# Nanobody variants against a bacterial ester cyclase

Target ester cyclase: MTTNIEENKALVRRFFAAIESGDLSIFDQIVAVDYNDHLPGQSPGRETLKRYFTGLRSAFADLKLPTTAIVAEGDLVAVLNSVRGTHKGDFGTLKATGNQIDAMAFQLYRIANGQLAEHWEVADFMTLMRQLQSTTIQP

Starting nanobody, numbered sequentially along the chain: QLQLVESGGGLVQAGGSLRLSCTASGSIRYMGWFRQGPGKEREFVAVIELNSGETYYVDSVKGRFTISRDNAKNTLYLQMNSLKSEDTAVYYCAAFAMGAFTLRTYWGKGTRVTVSS

Backbone model:
């Protein structure tokens, strides 16, 4: 199973690339149908994830996810990344602000059967909130 | 299944004070208040990180409003002082699922605040 570590990292890199490009069709190959996201109140499933990222990219069309580090052990992959973009589209009830975001996050994925199967995340949410809601950060 | 119940809204004279409460049915790390005035979009008011107590406010309420919590009671407060007619709105308690990829917001049903001159 040692070759799985590099394959697992590559899978996560493909996942990030798909989100940045907006071509989410690859999720049918690389994300489990019953994908389990451990964020509170998150509905499970690959189709839910596609809908979420479609909405996110509508709000942040220039979304980038620069990776600082990616490490793996067993069936787990951890990613330290930034989330960058400009809030130019509406997102649910949140009207576009024109503000830029740039915040750090950690992602943890479990890989099963060659697919992303589970996910945990910790993000610098207060930085994101300050950036999205601040009137002092202007175009 | 996270449920948020607001209370404490009402009619208040300009310059007066009002304290809103929000009781959560479960634990979540970030909570806050939004408001929707007549004919306006829902707008951010304040947010708190429940473990650290770190806060952030929209500029229009800084110095007048204070967000706080009682973690033992799963209760969030908004103390509103020096109220102005512009503060008239339905106030919504909000809770946030944490994640840069996942910005999910859970909403209460709202409590109405009316500031009369």
């Amino acid at each position: 199973m040692t070759t799985n570590i590099e394959e697992n990292k590559a899978l996560v890199r493909r996942f990030f690339a798909a989100i940045e490009s907006g071509d989410l069709s690859i999720f049918d190959q690389i994300v489990a149908v019953d994908y389990n996201d451990h964020l509170p109140g998150q509905s499970p499933g690959r189709e839910t994830l596609k809908r979420y990222f479609t909405g996110l990219r509508s709000a942040f069309a220039d979304l980038k996810l620069p990776t600082t580090a990616i490490v793996a052990e067993g069936d787990l992959v951890a990613v330290l990344n930034s989330v960058r973009g400009t809030h130019k589209g509406d997102f649910g009830t949140l009207k576009a602000t024109g503000n830029q975001i740039d915040a750090m996050a950690f992602q943890l994925y479990r890989i099963a059967n060659g697919q992303l199967a589970e996910h945990w995340e910790v993000a610098d949410f207060m930085t994101l909130m300050r950036q999205l809601q601040s009137t002092t950060i202007q175009p | 299944q996270l449920q948020l119940v607001e209370s404490g809204g009402g009619l208040v004279q300009a310059g007066g004070s009002l304290r809103l409460s929000c009781t959560a049915s479960g634990s979540i790390r970030y909570m806050g208040w939004f408001r929707q005035g007549p004919g306006k979009e829902r707008e951010f008011v304040a947010v708190i990180e429940l473990n650290s107590g770190e806060t952030y406010y929209v500029d229009s309420v800084k110095g007048r409003f204070t967000i706080s919590r009682d973690n033992a009671k799963n209760t969030l407060y908004l103390q509103m002082n020096s109220l102005k007619s512009e503060d008239t709105a339905v106030y919504y308690c909000a809770a946030f699922a944490m994640g840069a990829f996942t910005l999910r917001t859970y909403w209460g049903k709202g409590t109405r605040v009316t500031v009369s001159s």

All structures and outcomes below were computed with a structural model and remain plausible but unmeasured predictions.

## F96Y+L103F

After F96Y+L103F, the binder was predicted to hold the target about as tightly as the starting design, which remained the incumbent. Tyr96 kept the contacts of Phe96 with target Phe125 and Met129. Phe103 retained target Phe91 and added Phe60, Leu94 and Leu132, but lost a backbone hydrogen bond to Tyr52. Gains and losses may have cancelled.

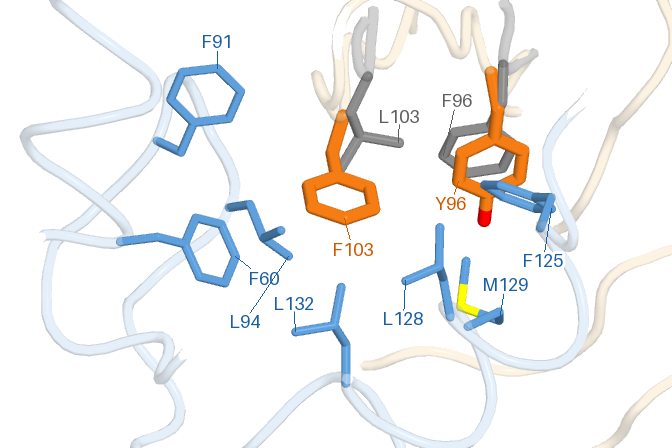
F96Y+L103F near target Phe91, Phe125 and Met129, with old side chains gray, new ones orange and target residues blue. Throughout, dashed lines are the polar contacts of just the one model drawn; the discussion ignores those that don't recur across predictions.

## G99H+A100S

For the G99H+A100S variant, predicted binding was stronger, and it became the incumbent. Gly99 had only grazed the target, whereas His99 lay against target Asp37, Leu39 and Tyr52. Ser100 kept the backbone hydrogen bond to target Glu121 and exchanged Val83 for Phe53 as its packing partner. The histidine ring plausibly filled vacant space, although neither swap was tested alone.

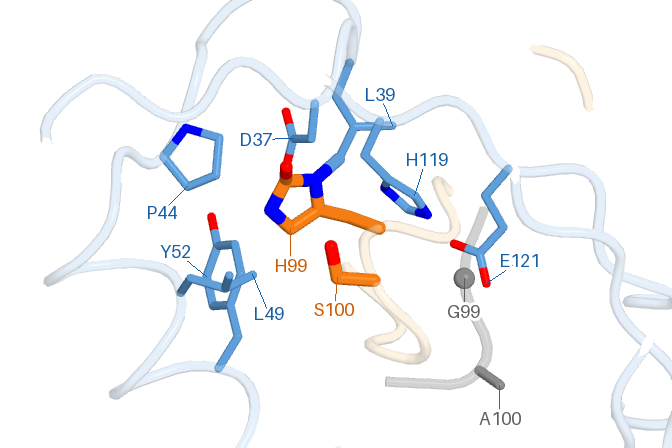
G99H+A100S near target Asp37, Leu39, Tyr52 and Glu121, with the old binder superimposed on the new pose.

## F101G

Swapping in F101G gave a weaker predicted binder, and the incumbent stayed. Phe101 had packed against target Phe53, Leu56, Val83 and Gln107, with a backbone hydrogen bond to Glu121. Glycine made only glancing contacts, the binder shifted, and its Phe44 and Val47 parted from target Met129. In this background, the ring apparently helped hold the pose.

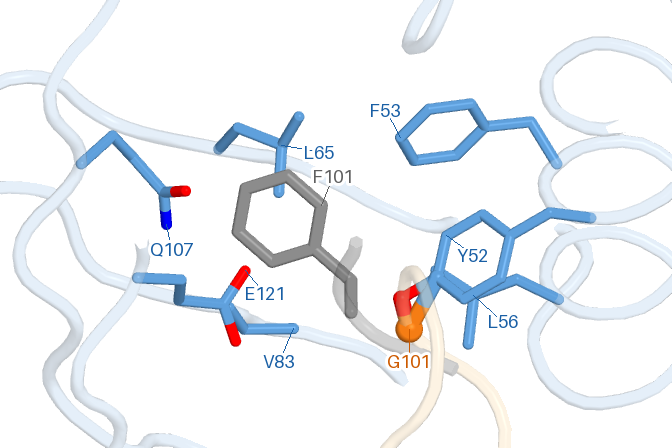
F101G near target Phe53, Leu56, Val83 and Gln107.

## H99F

When the binder carried H99F, its computed affinity held steady, and His99 was retained. Phenylalanine kept the contacts with target Asp37, Leu39 and Tyr52 and extended to Pro44 and Leu49. Either ring seemed to suit the site, with no evident return on the added hydrophobic contact.

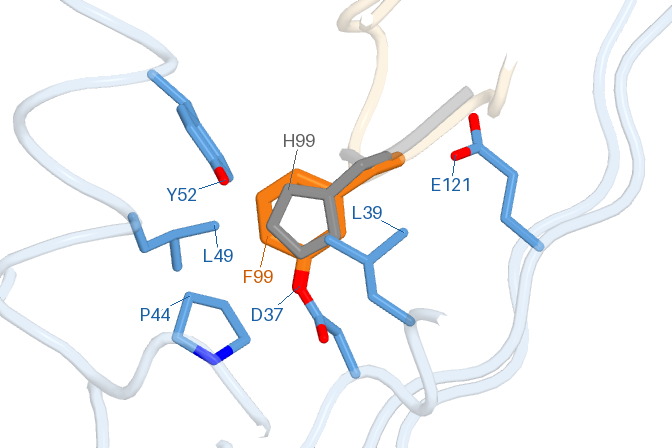
H99F near target Asp37, Leu39, Pro44, Leu49 and Tyr52.

## E54A+H99E

With E54A+H99E in place, the target was predicted to be engaged far worse than by the incumbent, and the pair was dropped. The variant could not be placed reliably. It lacked both the Glu54 side chain that had formed a salt bridge with target Arg130 and the ring at binder position 99. Glu99 may also have been repelled by target Asp37, but the two swaps' effects could not be separated.

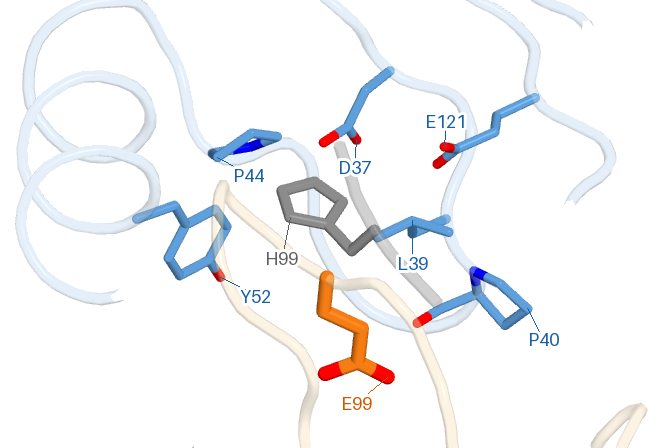
H99E superimposed on the earlier design's pose, near target Asp37, Leu39 and Glu121.

## F101M+T102Y

For F101M+T102Y, the predicted effect on binding was neutral, leaving the incumbent unchanged. Met101 occupied much the same pocket as Phe101, gaining target Phe16 and Leu65 while losing Leu56. Tyr102 kept the threonine's contact with target Tyr52 and added Leu56 and Phe91, without net benefit.

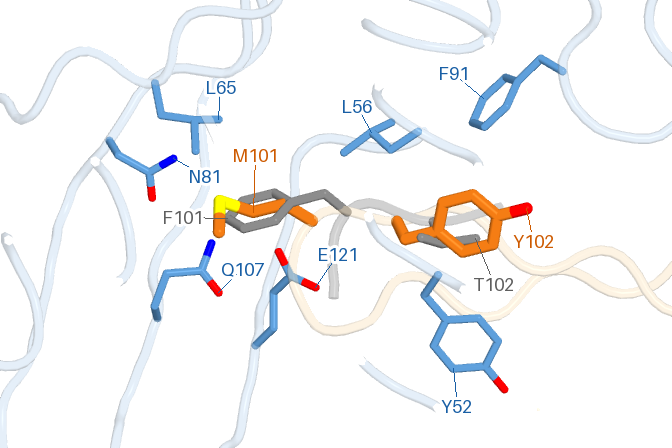
F101M+T102Y near target Tyr52, Leu56, Leu65 and Phe91.

## F101L

After F101L, the modelled hold on the target was about as tight as the incumbent's, and the swap was not kept. Leucine met target Phe16, Phe53, Leu65 and Gln107 and preserved the backbone hydrogen bond to Glu121. This largely hydrophobic pocket did not appear to require an aromatic ring.

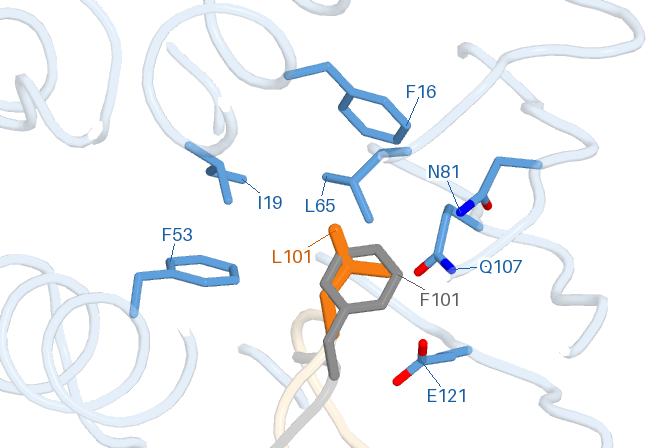
F101L near target Phe16, Phe53, Leu65 and Gln107.

## F96V

The F96V variant showed far weaker predicted binding than the incumbent and was discarded. Phe96 had rested against target Phe125 and Met129, and with valine no dependable binding geometry emerged. Since tyrosine had preserved those contacts, the short, branched valine probably lacked the reach and flat surface needed at this helical patch.

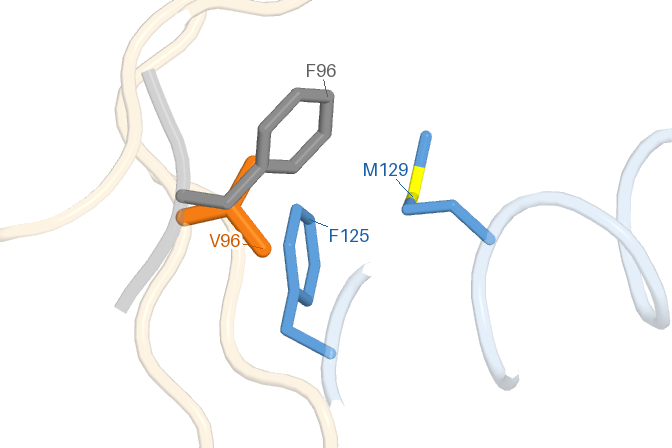
F96V near target Phe125 and Met129.

## A97V+M98Y

Swapping in A97V+M98Y produced a stronger predicted binder, which became the incumbent. Met98 had contacted target Phe125 and Leu128, and Tyr98 added Phe91 and Ala123. Binder His99 and Ser100 gained hydrogen bonds to target Glu121 and Asp37, respectively, while binder Tyr30 lost one to the backbone of target Ala123. Broader aromatic packing was a plausible cause. Binder position 97 made no lasting target contact before or after, but valine could have helped by shaping the loop.

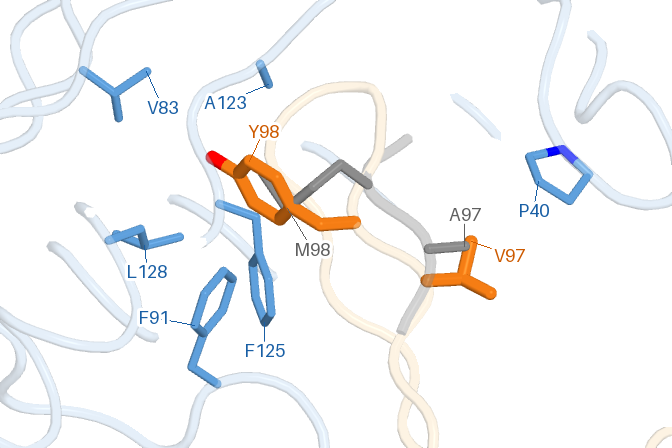
A97V+M98Y near target Phe91, Ala123, Phe125 and Leu128.

## I48V

When the binder carried I48V, its expected affinity was essentially unchanged, and Ile48 stayed. Both side chains merely brushed target Met126, so removing a methyl group probably mattered little to the interface.

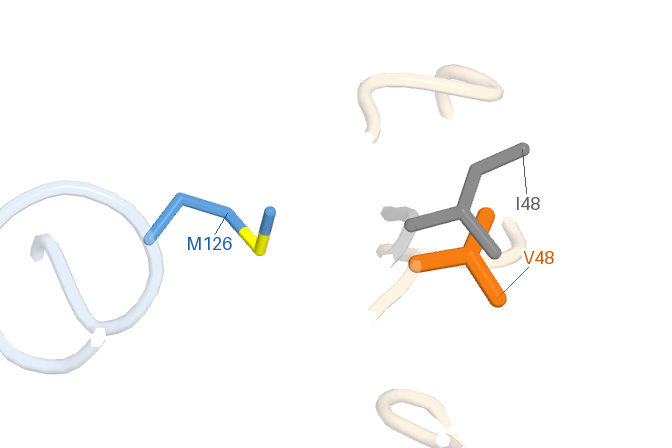
I48V near target Met126.

## E49W

With E49W in place, the target was modelled as being engaged about as well as by the incumbent, which was retained. Tryptophan leaned on target Met126 just as glutamate had, and its larger surface found no additional partner.

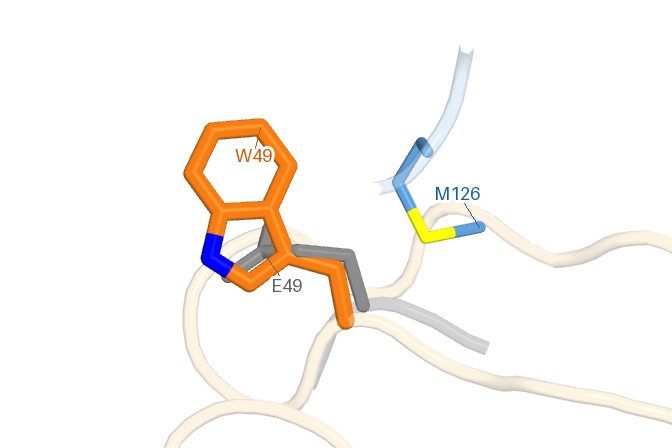
E49W near target Met126.

## F101G

For F101G, now made alongside Val97 and Tyr98, the predicted effect on binding was favorable, and the variant became the incumbent. Packing against target Phe53, Leu56, Leu65, Val83 and Gln107 gave way to faint contacts, and binder His99 lost its hydrogen bond to target Glu121. These losses did not explain the gain.

The same swap had earlier shifted the pose and weakened predicted binding. The two backgrounds differed only by A97V+M98Y, so that pair may have anchored the loop well enough to make the ring dispensable.

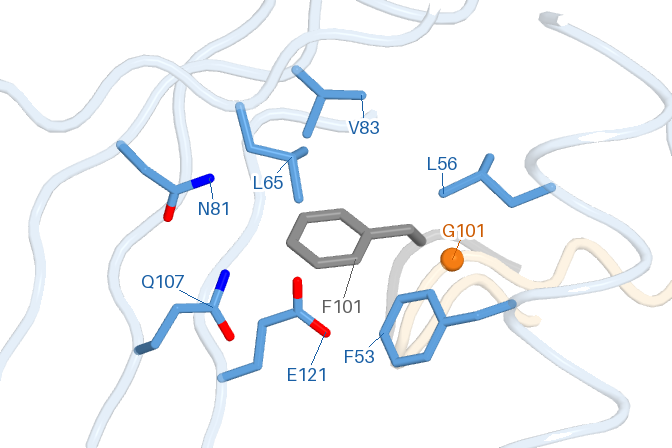
F101G near target Phe53, Leu56, Leu65, Val83 and Gln107.

## E49D+Y98F

After E49D+Y98F, the binder was predicted to grip the target about as firmly as the incumbent, and neither swap advanced. Asp49 still touched target Met126, and Phe98 kept all the tyrosine's packing partners. This suggested that the ring at position 98 mattered more than its hydroxyl.

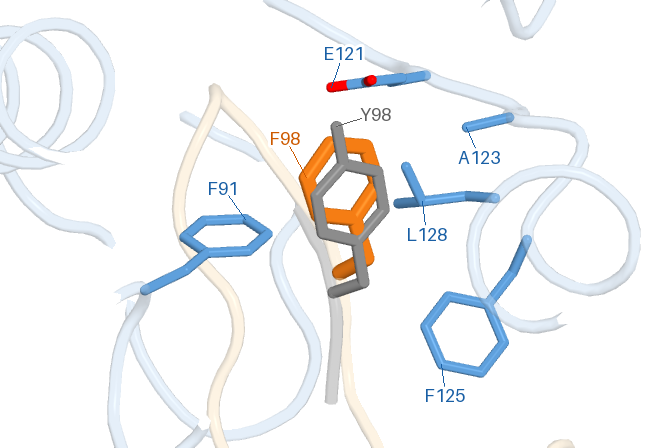
Y98F near target Phe91, Ala123, Phe125 and Leu128.

## L103F+R104H

For the L103F+R104H variant, computed binding was far weaker, and the incumbent stood. Leu103 had sat among target Phe91, Leu94 and Phe125. In a displaced pose, Phe103 met target Phe125 and Met129, and binder Tyr98 lost target Phe91. Arg104 had skimmed target Gly41 and Tyr52, while His104 had no consistent partner. L103F had been tolerated earlier alongside F96Y, so the loss could reflect R104H, crowding in the altered loop, or both.

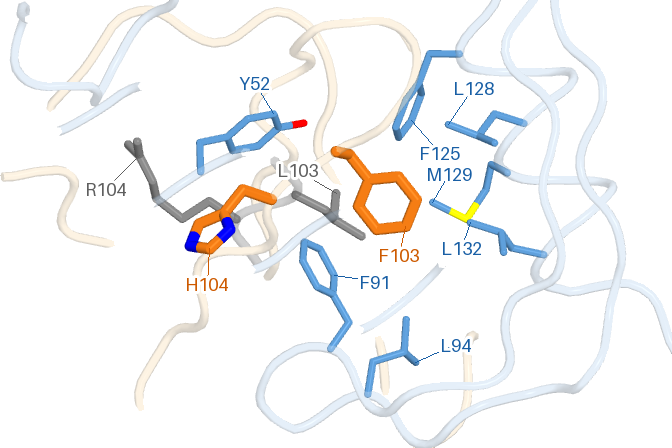
L103F+R104H near target Tyr52, Phe91, Leu94, Phe125 and Met129.

## E54I+T102Y

Swapping in E54I+T102Y left a weaker predicted binder, which was set aside. Glu54 had packed against target Met126, which Ile54 scarcely reached, and Tyr102 contacted only target Tyr52, as threonine had. Binder His99 and Ser100 traded their hydrogen bonds to target Asp37 for bonds to Gln42 and Glu121, respectively. That rearrangement may have been costly, but could not be assigned to either swap.

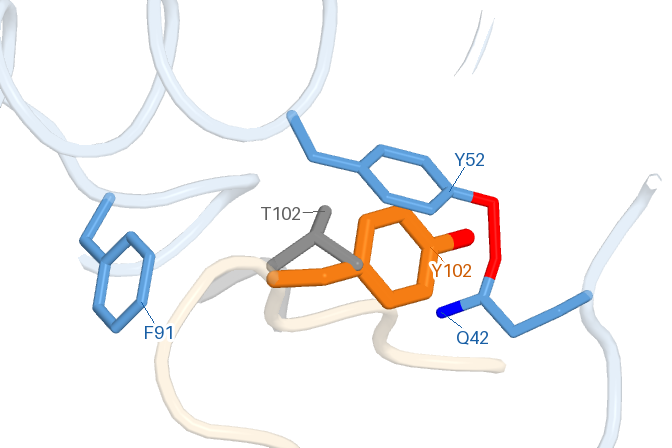
T102Y near target Gln42, Tyr52 and Phe91.

## S100D+T105V

When the binder carried S100D+T105V, its predicted affinity fell sharply, and the incumbent was kept. Ser100 had hydrogen-bonded to target Asp37 and made a backbone hydrogen bond with Glu121. Asp100 held no stable contact, and the binder moved. Position 105 only grazed target Thr93 with either side chain. Repulsion by the two target carboxylates was the likeliest explanation, though S100D was not tested alone.

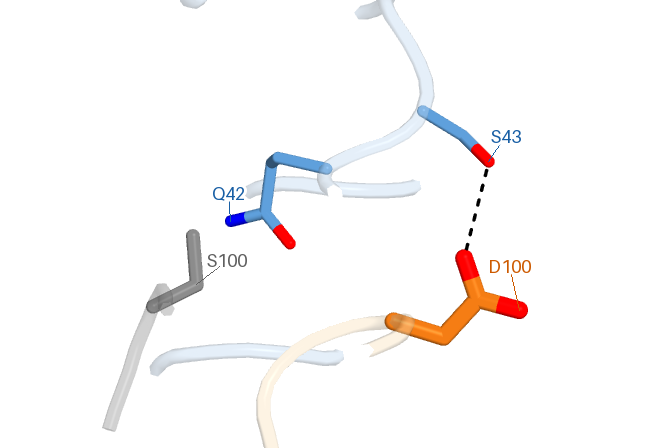
S100D near target Gln42 and Ser43, with the old binder superimposed on the new pose.

## Y98I+L103W

With Y98I+L103W in place, modelled engagement of the target was far worse than the incumbent's, and the variant was rejected. Of the tyrosine's partners, Ile98 kept only target Phe125. Trp103 left target Phe91 and Leu94 for Leu128, Met129 and Leu132 while retaining Phe125. The pose changed, and binder His99 lost target Asp37 and Leu39. The missing ring at 98, the added bulk at 103, or both may have unseated the loop.

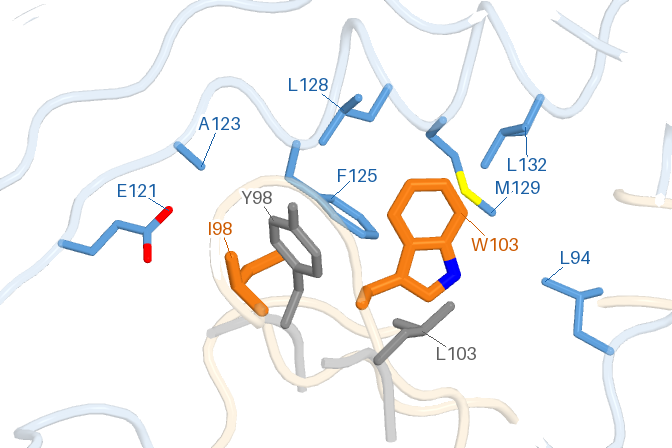
Y98I+L103W near target Leu94, Phe125, Leu128, Met129 and Leu132.

## A97V+M98Y+G99H+A100S+F101G

The best design of the series carried these five swaps. It was predicted to bind far better than the starting nanobody, with a confidently modelled interface.

Final sequence: QLQLVESGGGLVQAGGSLRLSCTASGSIRYMGWFRQGPGKEREFVAVIELNSGETYYVDSVKGRFTISRDNAKNTLYLQMNSLKSEDTAVYYCAAFVYHSGTLRTYWGKGTRVTVSS

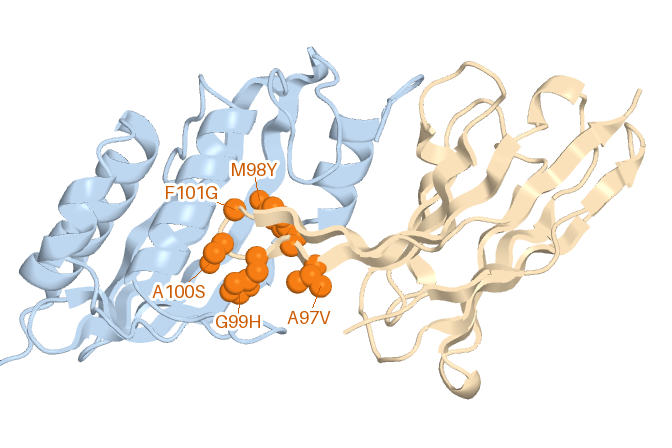
The final complex, with the target pale blue, the binder pale orange and side chains that differ from the start as orange spheres.

The predictions favored hydrophobic cover of the target helix bearing Phe125, Met126, Leu128 and Met129 and of the loop bearing Phe91 and Leu94. Aromatic rings at binder positions 96 and 98 and leucine at 103 supplied it, supported by binder Tyr30, Phe34, Phe44 and Val47. Near target Asp37 and Glu121, they favored a ring at binder position 99, either histidine or phenylalanine, and a small, uncharged hydrogen-bonding serine at 100. Binder positions 48 and 49 tolerated the swaps tried. Position 101 was better with a hydrophobic side chain before Val97 and Tyr98 were present, and with glycine afterward.

The predictions argued most directly against shrinking binder Phe96 to valine. On the less certain evidence of paired swaps, they also disfavored acidic residues at 99 or 100, replacing Glu54 with a nonpolar residue, removing the ring at 98, and enlarging Leu103 or replacing Arg104 in the final loop.